# Substitutions in a minibinder against a TFIIB-type zinc ribbon-containing protein

The starting design was a 71-residue minibinder with two helices and a C-terminal strand, modelled against a TFIIB-type zinc ribbon-containing protein from the Terrabacteria group.

Target: MGNITLSFTVQGDSEGYVTFECPYCGSEFKLQAGEVQSDEEPVLELFCPYCGLAKEKSAFWSKDVRDKARALAENYMIEELNKAFGKMARSINRQKSIIKMTYKPLKKVYVKELKNADTAETEFQCTCCNRRVKALYCAGASKIFCPYCGVDL

Starting design: DDIAKAIIEEMRKNFKAQMKKLFNELIRLLKRSGSSDEEQRSVLRQFRKLLAEQDLAMPLAFGIEVTIVRN

Computed backbone of the complex, before any changes:
């Protein structure tokens, strides 16, 4: 048995931004969909724009994205269990025996659609890579790092 | 990757719990059936074989592919 890919969509906000979450500090920021998922310049790692720590891109998926992935994985297992035990029950019931098995299928968990709302963050464009980030910013009090390059913005 | 590992670990835990529950339900059904010991052993062998096949068939890892669509 090999790997299974769980595929789903996340709708960006009106400007095409999607929320990401730092795995270290928990702070949220937004990236442009076309820039974070560029086939021409693949993004393998991200830096948190607030704390500057780096990790693989998938570690920055928001809690909502992670929860949806978990629900889909759970539903995959539920479907596989229901298929296997349904088949077993039918096999037992065909035999010459007084044993009869009725398998009640497990219920799938709810899977919600993911939508990003418009929010009021400050947009920055990196002078190094020209990619954009939206993050909370307080002029004179905070510094923002480029999530792609790690440089100061 | 770390998120995918966490999901597969949770899924394996839930699978084992679900299997224990189904096994206990099967034992209760067999005890009430009036069947012979041989018939009960045959059903239990089928169940144990199914468990072994499902454990081997369980994914070693999930890949997660997220597509962001523009509004």
């Amino acid at each position: 048995m090999g790997n299974i890919t769980l595929s789903f969509t996340v709708q960006g906000d009106s400007e095409g931004y999607v929320t990401f979450e730092c795995p270290y500090c928990g702070s949220e920021f937004k990236l442009q969909a076309g820039e974070v998922q560029s086939d021409e310049e693949p993004v393998l790692e991200l830096f948190c724009p607030y704390c500057g720590l780096a990790k693989e891109k998938s570690a920055f998926w928001s809690k909502d994205v992670r929860d949806k992935a978990r629900a889909l994985a759970e539903n995959y297992m539920i479907e596989e269990l229901n298929k296997a035990f349904g088949k077993m029950a039918r096999s037992i019931n065909r035999q010459k025996s007084i044993i009869k098995m009725t398998y009640k299928p497990l219920k799938k968990v709810y899977v919600k659609e993911l939508k990003n709302a418009d929010t009021a963050e400050t947009e920055f464009q990196c002078t190094c890579c020209n990619r954009r980030v939206k993050a909370l910013y307080c002029a004179g009090a905070s510094k923002i790092f480029c999530p792609y390059c790690g440089v100061d913005l | 990757d770390d998120i995918a590992k966490a999901i597969i670990e949770e899924m394996r835990k839930n699978f084992k719990a679900q299997m224990k529950k189904l096994f206990n339900e099967l034992i209760r059904l067999l005890k009430r059936s009036g069947s012979s010991d041989e018939e009960q052993r045959s059903v239990l062998r089928q169940f144990r074989k199914l468990l072994a096949e499902q454990d081997l068939a369980m994914p070693l890892a999930f890949g997660i592919e997220v597509t962001i669509v523009r509004n």

The binder's helices lay along a largely hydrophobic helical face of the target, including A73, M77, L81, F85 and M88. Its strand paired with the target's N-terminal segment, from I4 to G12. All structures and binding outcomes here were computed, and none was measured. Each mutant was built on the current lead, initially the starting design, and compared with it.

## The helical face

Next to the starting design, the V43I/P59Y mutant was predicted to bind worse. Binder V43 had rested against target I92 and I99, and binder P59 against target I4 and Y76. Both replacements were larger and might have crowded these sites, but the mutant could not be placed reliably enough to tell.

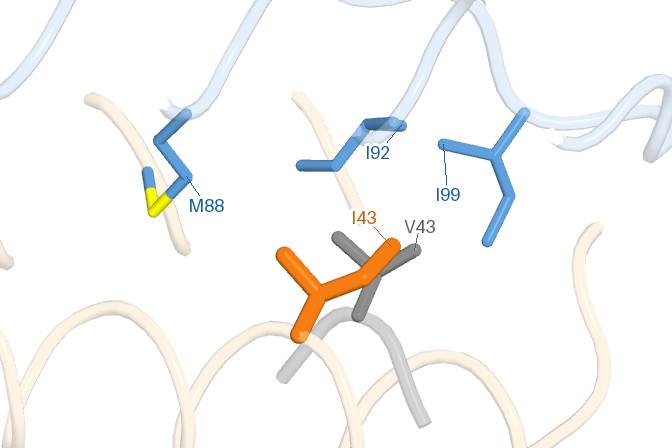
V43I near target M88, I92 and I99, with the old side chain gray, the new one orange and target residues blue. In every panel, a dashed line is a polar contact in that particular model; only those that persist from model to model count as bonds in the text.

With L22M, the modelled hold on the target tightened. Binder L22 had touched target F85, and methionine kept that contact while also reaching target Y103. Its longer, flexible side chain probably suited the space between the two aromatic rings. This mutant became the current lead.

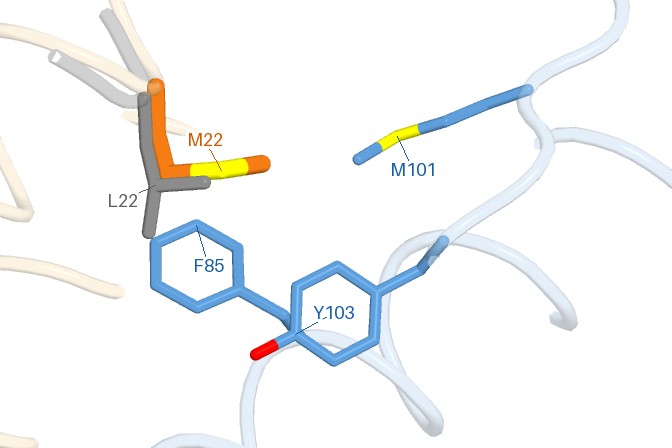
L22M with target F85, M101 and Y103.

For E39T/L50Y, predicted binding deteriorated sharply. Binder E39 had only grazed target S97 and I99, whereas binder L50 had nestled against target A84, F85 and M88. A bulky ring with a hydroxyl might fit that nonpolar patch poorly, though no dependable pose emerged and neither substitution was tested alone.

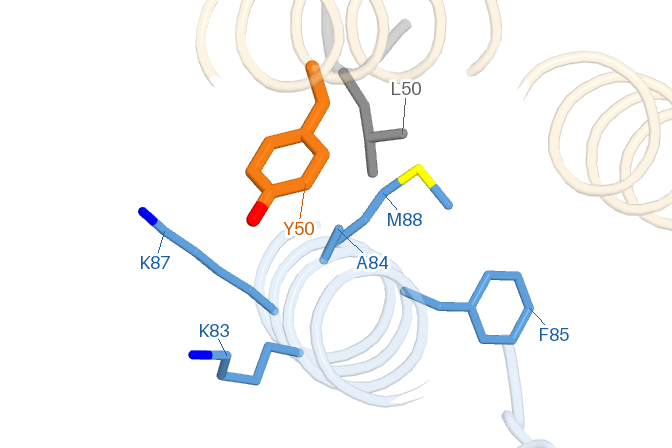
L50Y with target A84, F85, M88 and their neighbours.

## The paired strand

N14S/G63T raised the predicted affinity over the current lead. Binder position 14 had no consistent target contact before or after. Binder T63 kept the glycine's backbone hydrogen bonds to target I4 and L6, and binder I64 gained contact with target A69. Threonine favors strands and may have steadied this one, but the credit could not be divided. Both substitutions were kept.

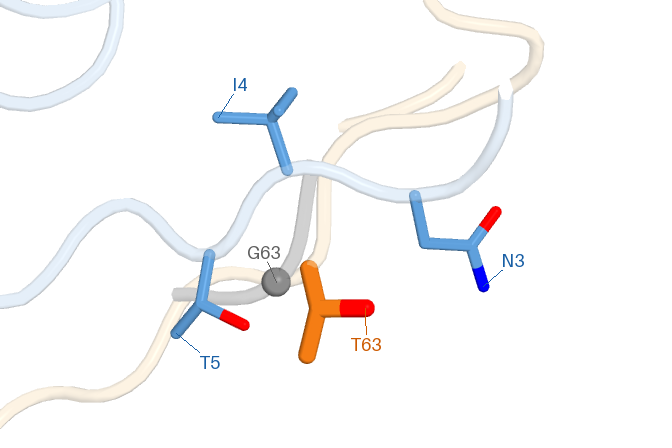
G63T beside target N3, I4 and T5.

The computed effect of I3L/F62M/I68A was favorable. Binder L3 kept contact with target R66 and added W61. Binder F62 had touched target I4, L6, A73 and Y76, while M62 touched L6 and A69. At binder position 68, alanine gave up isoleucine's packing against target V18, A33, Q37 and W61, and only brushed G16 and A33.

The strand also changed register, sliding by two residues so that binder E65 paired with target F8 and V10 instead of L6 and F8. That rearrangement may have mattered more than any single side chain. All three substitutions went into the current lead.

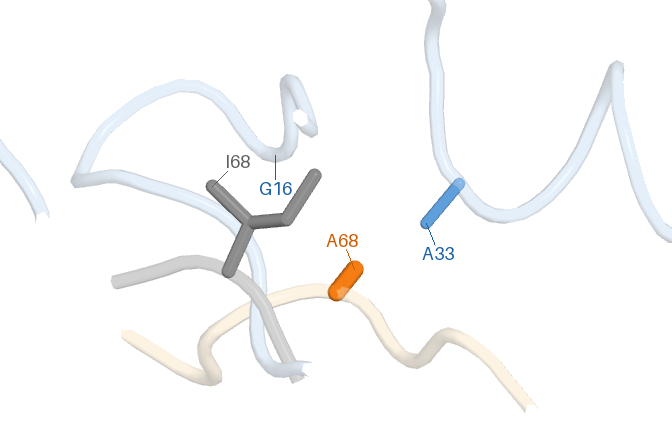
I68A near target G16 and A33, with the old binder laid onto the new pose.

I64V seemed to hurt binding in the model. Binder I64 had packed against target F8 and W61, but valine, one carbon shorter, made only glancing contact with target L6, F8 and A69. Binder M11 and F15 also lost target M77. The extra carbon probably helped seat the strand against the aromatic pair.

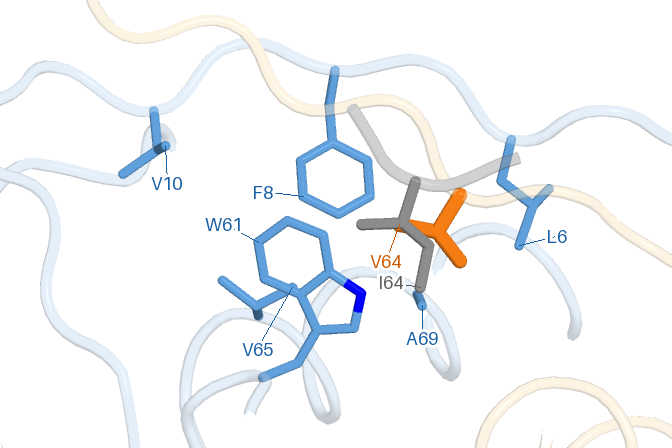
I64V among target L6, F8, W61 and A69.

Compared with the current lead, the A61P mutant was predicted to bind far worse. Binder A61 had made a backbone hydrogen bond with target L6. Proline instead touched target N3 and bonded with I4, while binder P59 lost target I4 and Y76. Proline has no backbone NH to donate, which likely disrupted the lead's strand pairing.

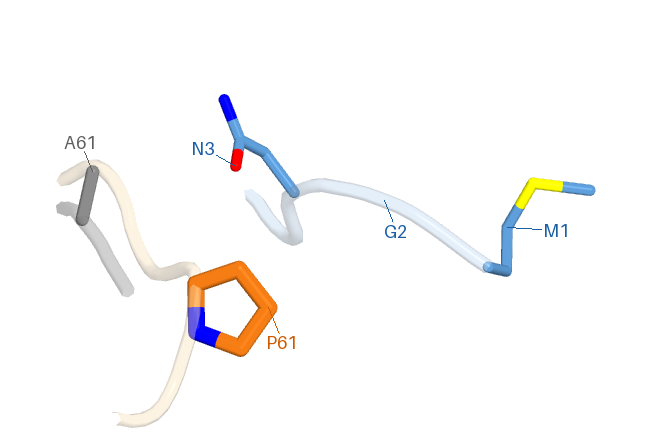
A61P near target M1, G2 and N3, with the old binder laid onto the new pose.

## The interhelical loop and its surroundings

With G34V, the predicted hold loosened greatly, and no trustworthy pose remained. Binder G34 had scarcely met target I98, so direct contacts explained little. Glycine can adopt backbone angles that other residues resist, and the turn between the helices may have needed that freedom.

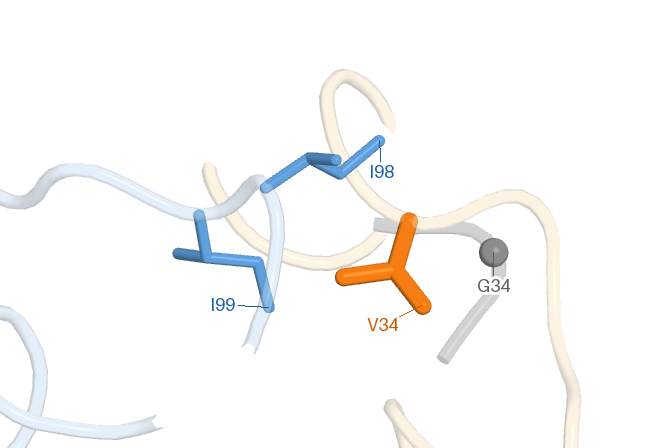
G34V beside target I98 and I99.

For L3D/Q46L, modelled binding fell steeply. Binder position 3 traded packing on target W61 and R66 for a salt bridge with R70. Position 46 traded a hydrogen bond to target S91 for packing on S91, I92 and Q95. The pose shifted, and binder I7 lost target A69. Placing a charge at a hydrophobic contact was a plausible cost, although Q46L could also have contributed.

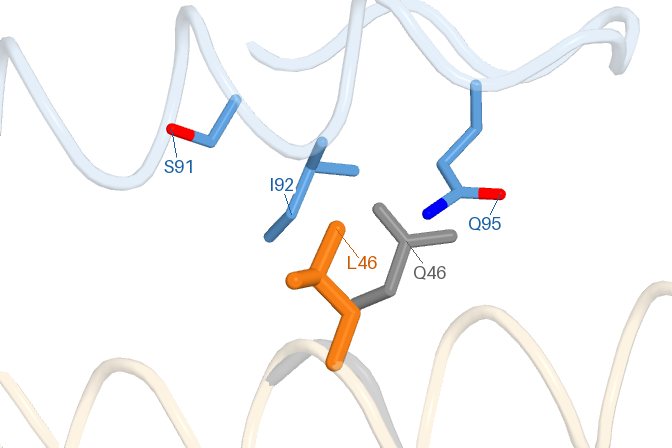
Q46L with target S91, I92 and Q95, the old binder laid onto the new pose.

Against the current lead, L30V/G34N lowered the expected affinity. Binder L30 had packed on target I99, which the shorter valine hardly reached. Binder N34 stayed as marginal to target I98 as glycine had been, and binder F47 lost target F85. Thinner packing, a strained turn or both could have been responsible.

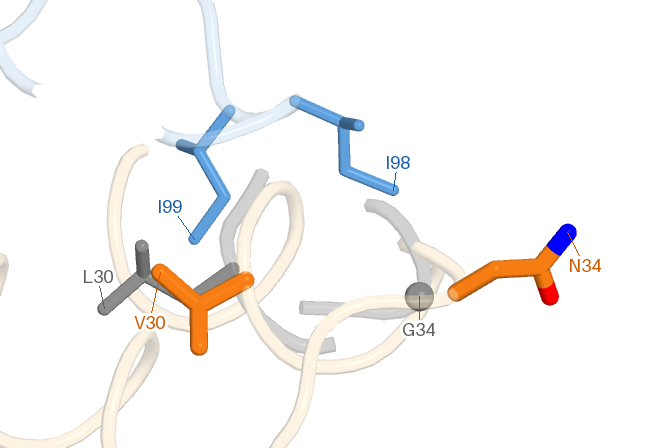
L30V and G34N beside target I98 and I99.

The computed effect of M11F/L30V/E65I was strongly unfavorable. Binder position 11 moved from target A73 and M77 to M77 and L81, while V30 this time kept target I99. Binder E65 had touched target Q37 and paired with F8 and V10. Isoleucine instead lay on target T5 and S7 and paired with L6 and F8, the starting register. With three substitutions together, the cause remained uncertain.

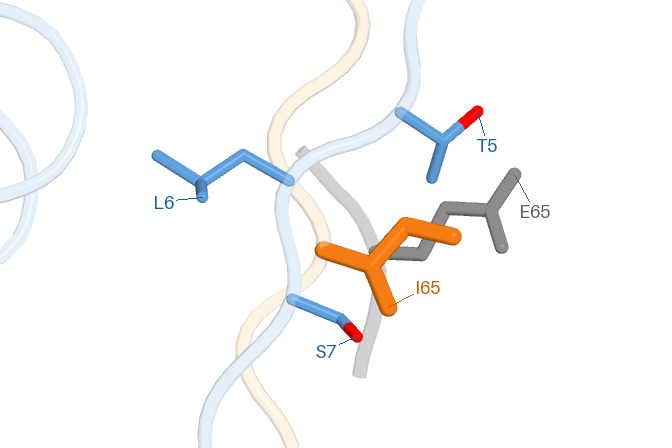
E65I with target T5, L6 and S7, the old binder laid onto the new pose.

S33K/G34E appeared to hurt predicted binding badly. Binder S33 had lightly touched target I98 and I99, and G34 had brushed I98, but neither replacement kept a steady contact. Charged side chains offer little to isoleucines, and the turn had again lost its glycine, so either substitution might have been costly.

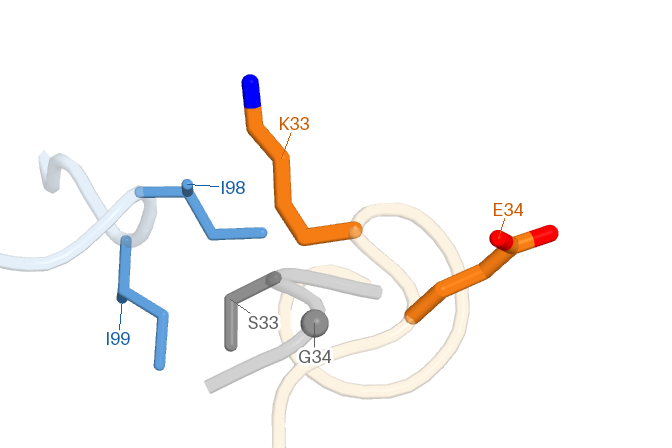
S33K and G34E near target I98 and I99.

## The strand and its flanks

Next to the current lead, the D2A/E65I mutant was predicted to bind worse. Binder A2 removed a like-charge approach to target E56 and made a backbone hydrogen bond there, which looked helpful locally. However, binder I65 again left target F8 and V10 to pair with L6 and F8. Binder I64 lost target F8 and binder L3 lost target W61, probably outweighing any electrostatic relief.

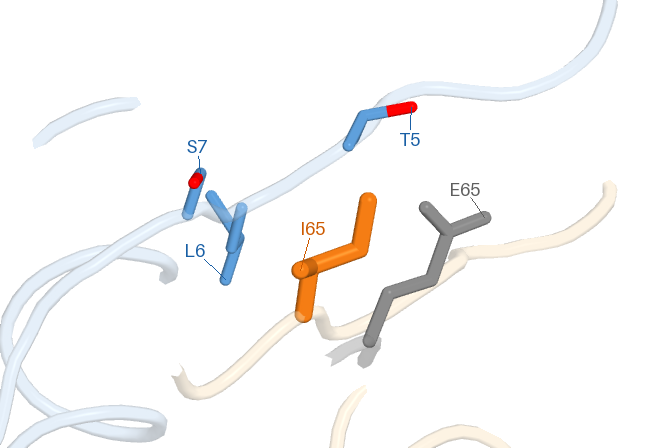
E65I against target T5, L6 and S7, with the old binder laid onto the new pose.

With L60G/A68P, the modelled hold tightened. Binder G60 gave up leucine's contact with target N3 but kept the backbone hydrogen bond to I4. Binder P68 packed on target A33, which alanine had only skimmed. Flexibility before the strand and rigidity after it may both have helped, though neither was isolated. This mutant became the current lead.

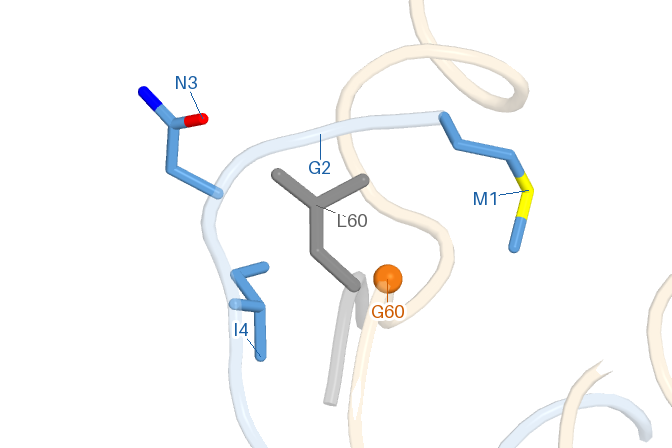
L60G alongside target M1, G2, N3 and I4.

For M58F/P59Y/E65D, predicted binding deteriorated greatly. Binder F58 kept target M77 but lost methionine's packing on E80 and its backbone bond to G2. Binder Y59 held none of proline's contacts with target I4, L6 and Y76. Binder D65 left target Q37 and slid back to pair with L6 and F8. Both the loop and the strand were disturbed, so no single substitution could be blamed.

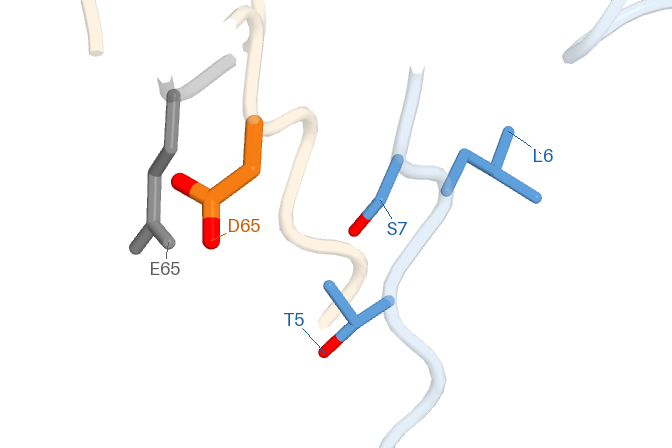
E65D near target T5, L6 and S7, with the old binder laid onto the new pose.

On its own, E65I lowered the computed affinity relative to the current lead. Binder position 65 again exchanged target Q37 for T5 and S7, its pairing returned to L6 and F8, and binder L3 lost target W61. Since aspartate had accompanied the same slip, charge alone seemed insufficient. Glutamate's long, polar side chain may have helped hold the register by reaching target Q37.

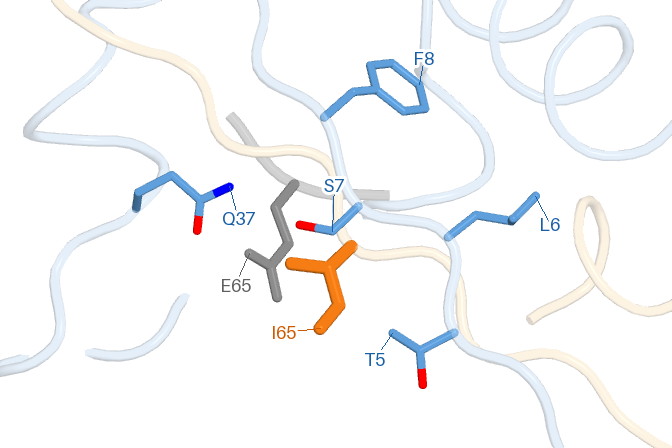
E65I among target T5, L6, S7, F8 and Q37.

## What the target wants from a binder

The best design overall was the L60G/A68P mutant, predicted to bind far better than the start and with a confidently modelled interface. Relative to the start, it carried I3L, N14S, L22M, L60G, F62M, G63T and I68P.

Final design: DDLAKAIIEEMRKSFKAQMKKMFNELIRLLKRSGSSDEEQRSVLRQFRKLLAEQDLAMPGAMTIEVTPVRN

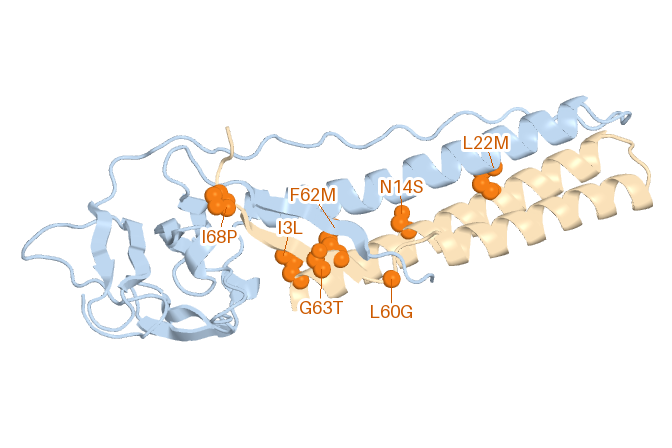
The final complex, with the target pale blue, the binder pale orange and side chains that differ from the start as orange spheres.

On the helical face, the predictions favored nonpolar side chains of fitting size. Binder L3 covered target W61 and R66, binder M11 and F15 met target M77, and binder M22 spanned target F85 and Y103. Binder L50 sat on target A84, F85 and M88, while binder L30 and V43 met target I99. Among the polar contacts, binder E10 formed a salt bridge with target R70.

Along the strand, they favored the register that paired binder A61 with target L6 and binder E65 with target F8 and V10. Position 64 did better with isoleucine than valine against target F8 and W61, and position 65 did best with glutamate beside target Q37.

The clearest things to avoid in these predictions were proline at binder position 61, shortening I64, and replacing E65 or the turn's G34. Tyrosine at binder position 50 or 59 and aspartate at position 3 were also suspect, though they appeared only alongside other substitutions.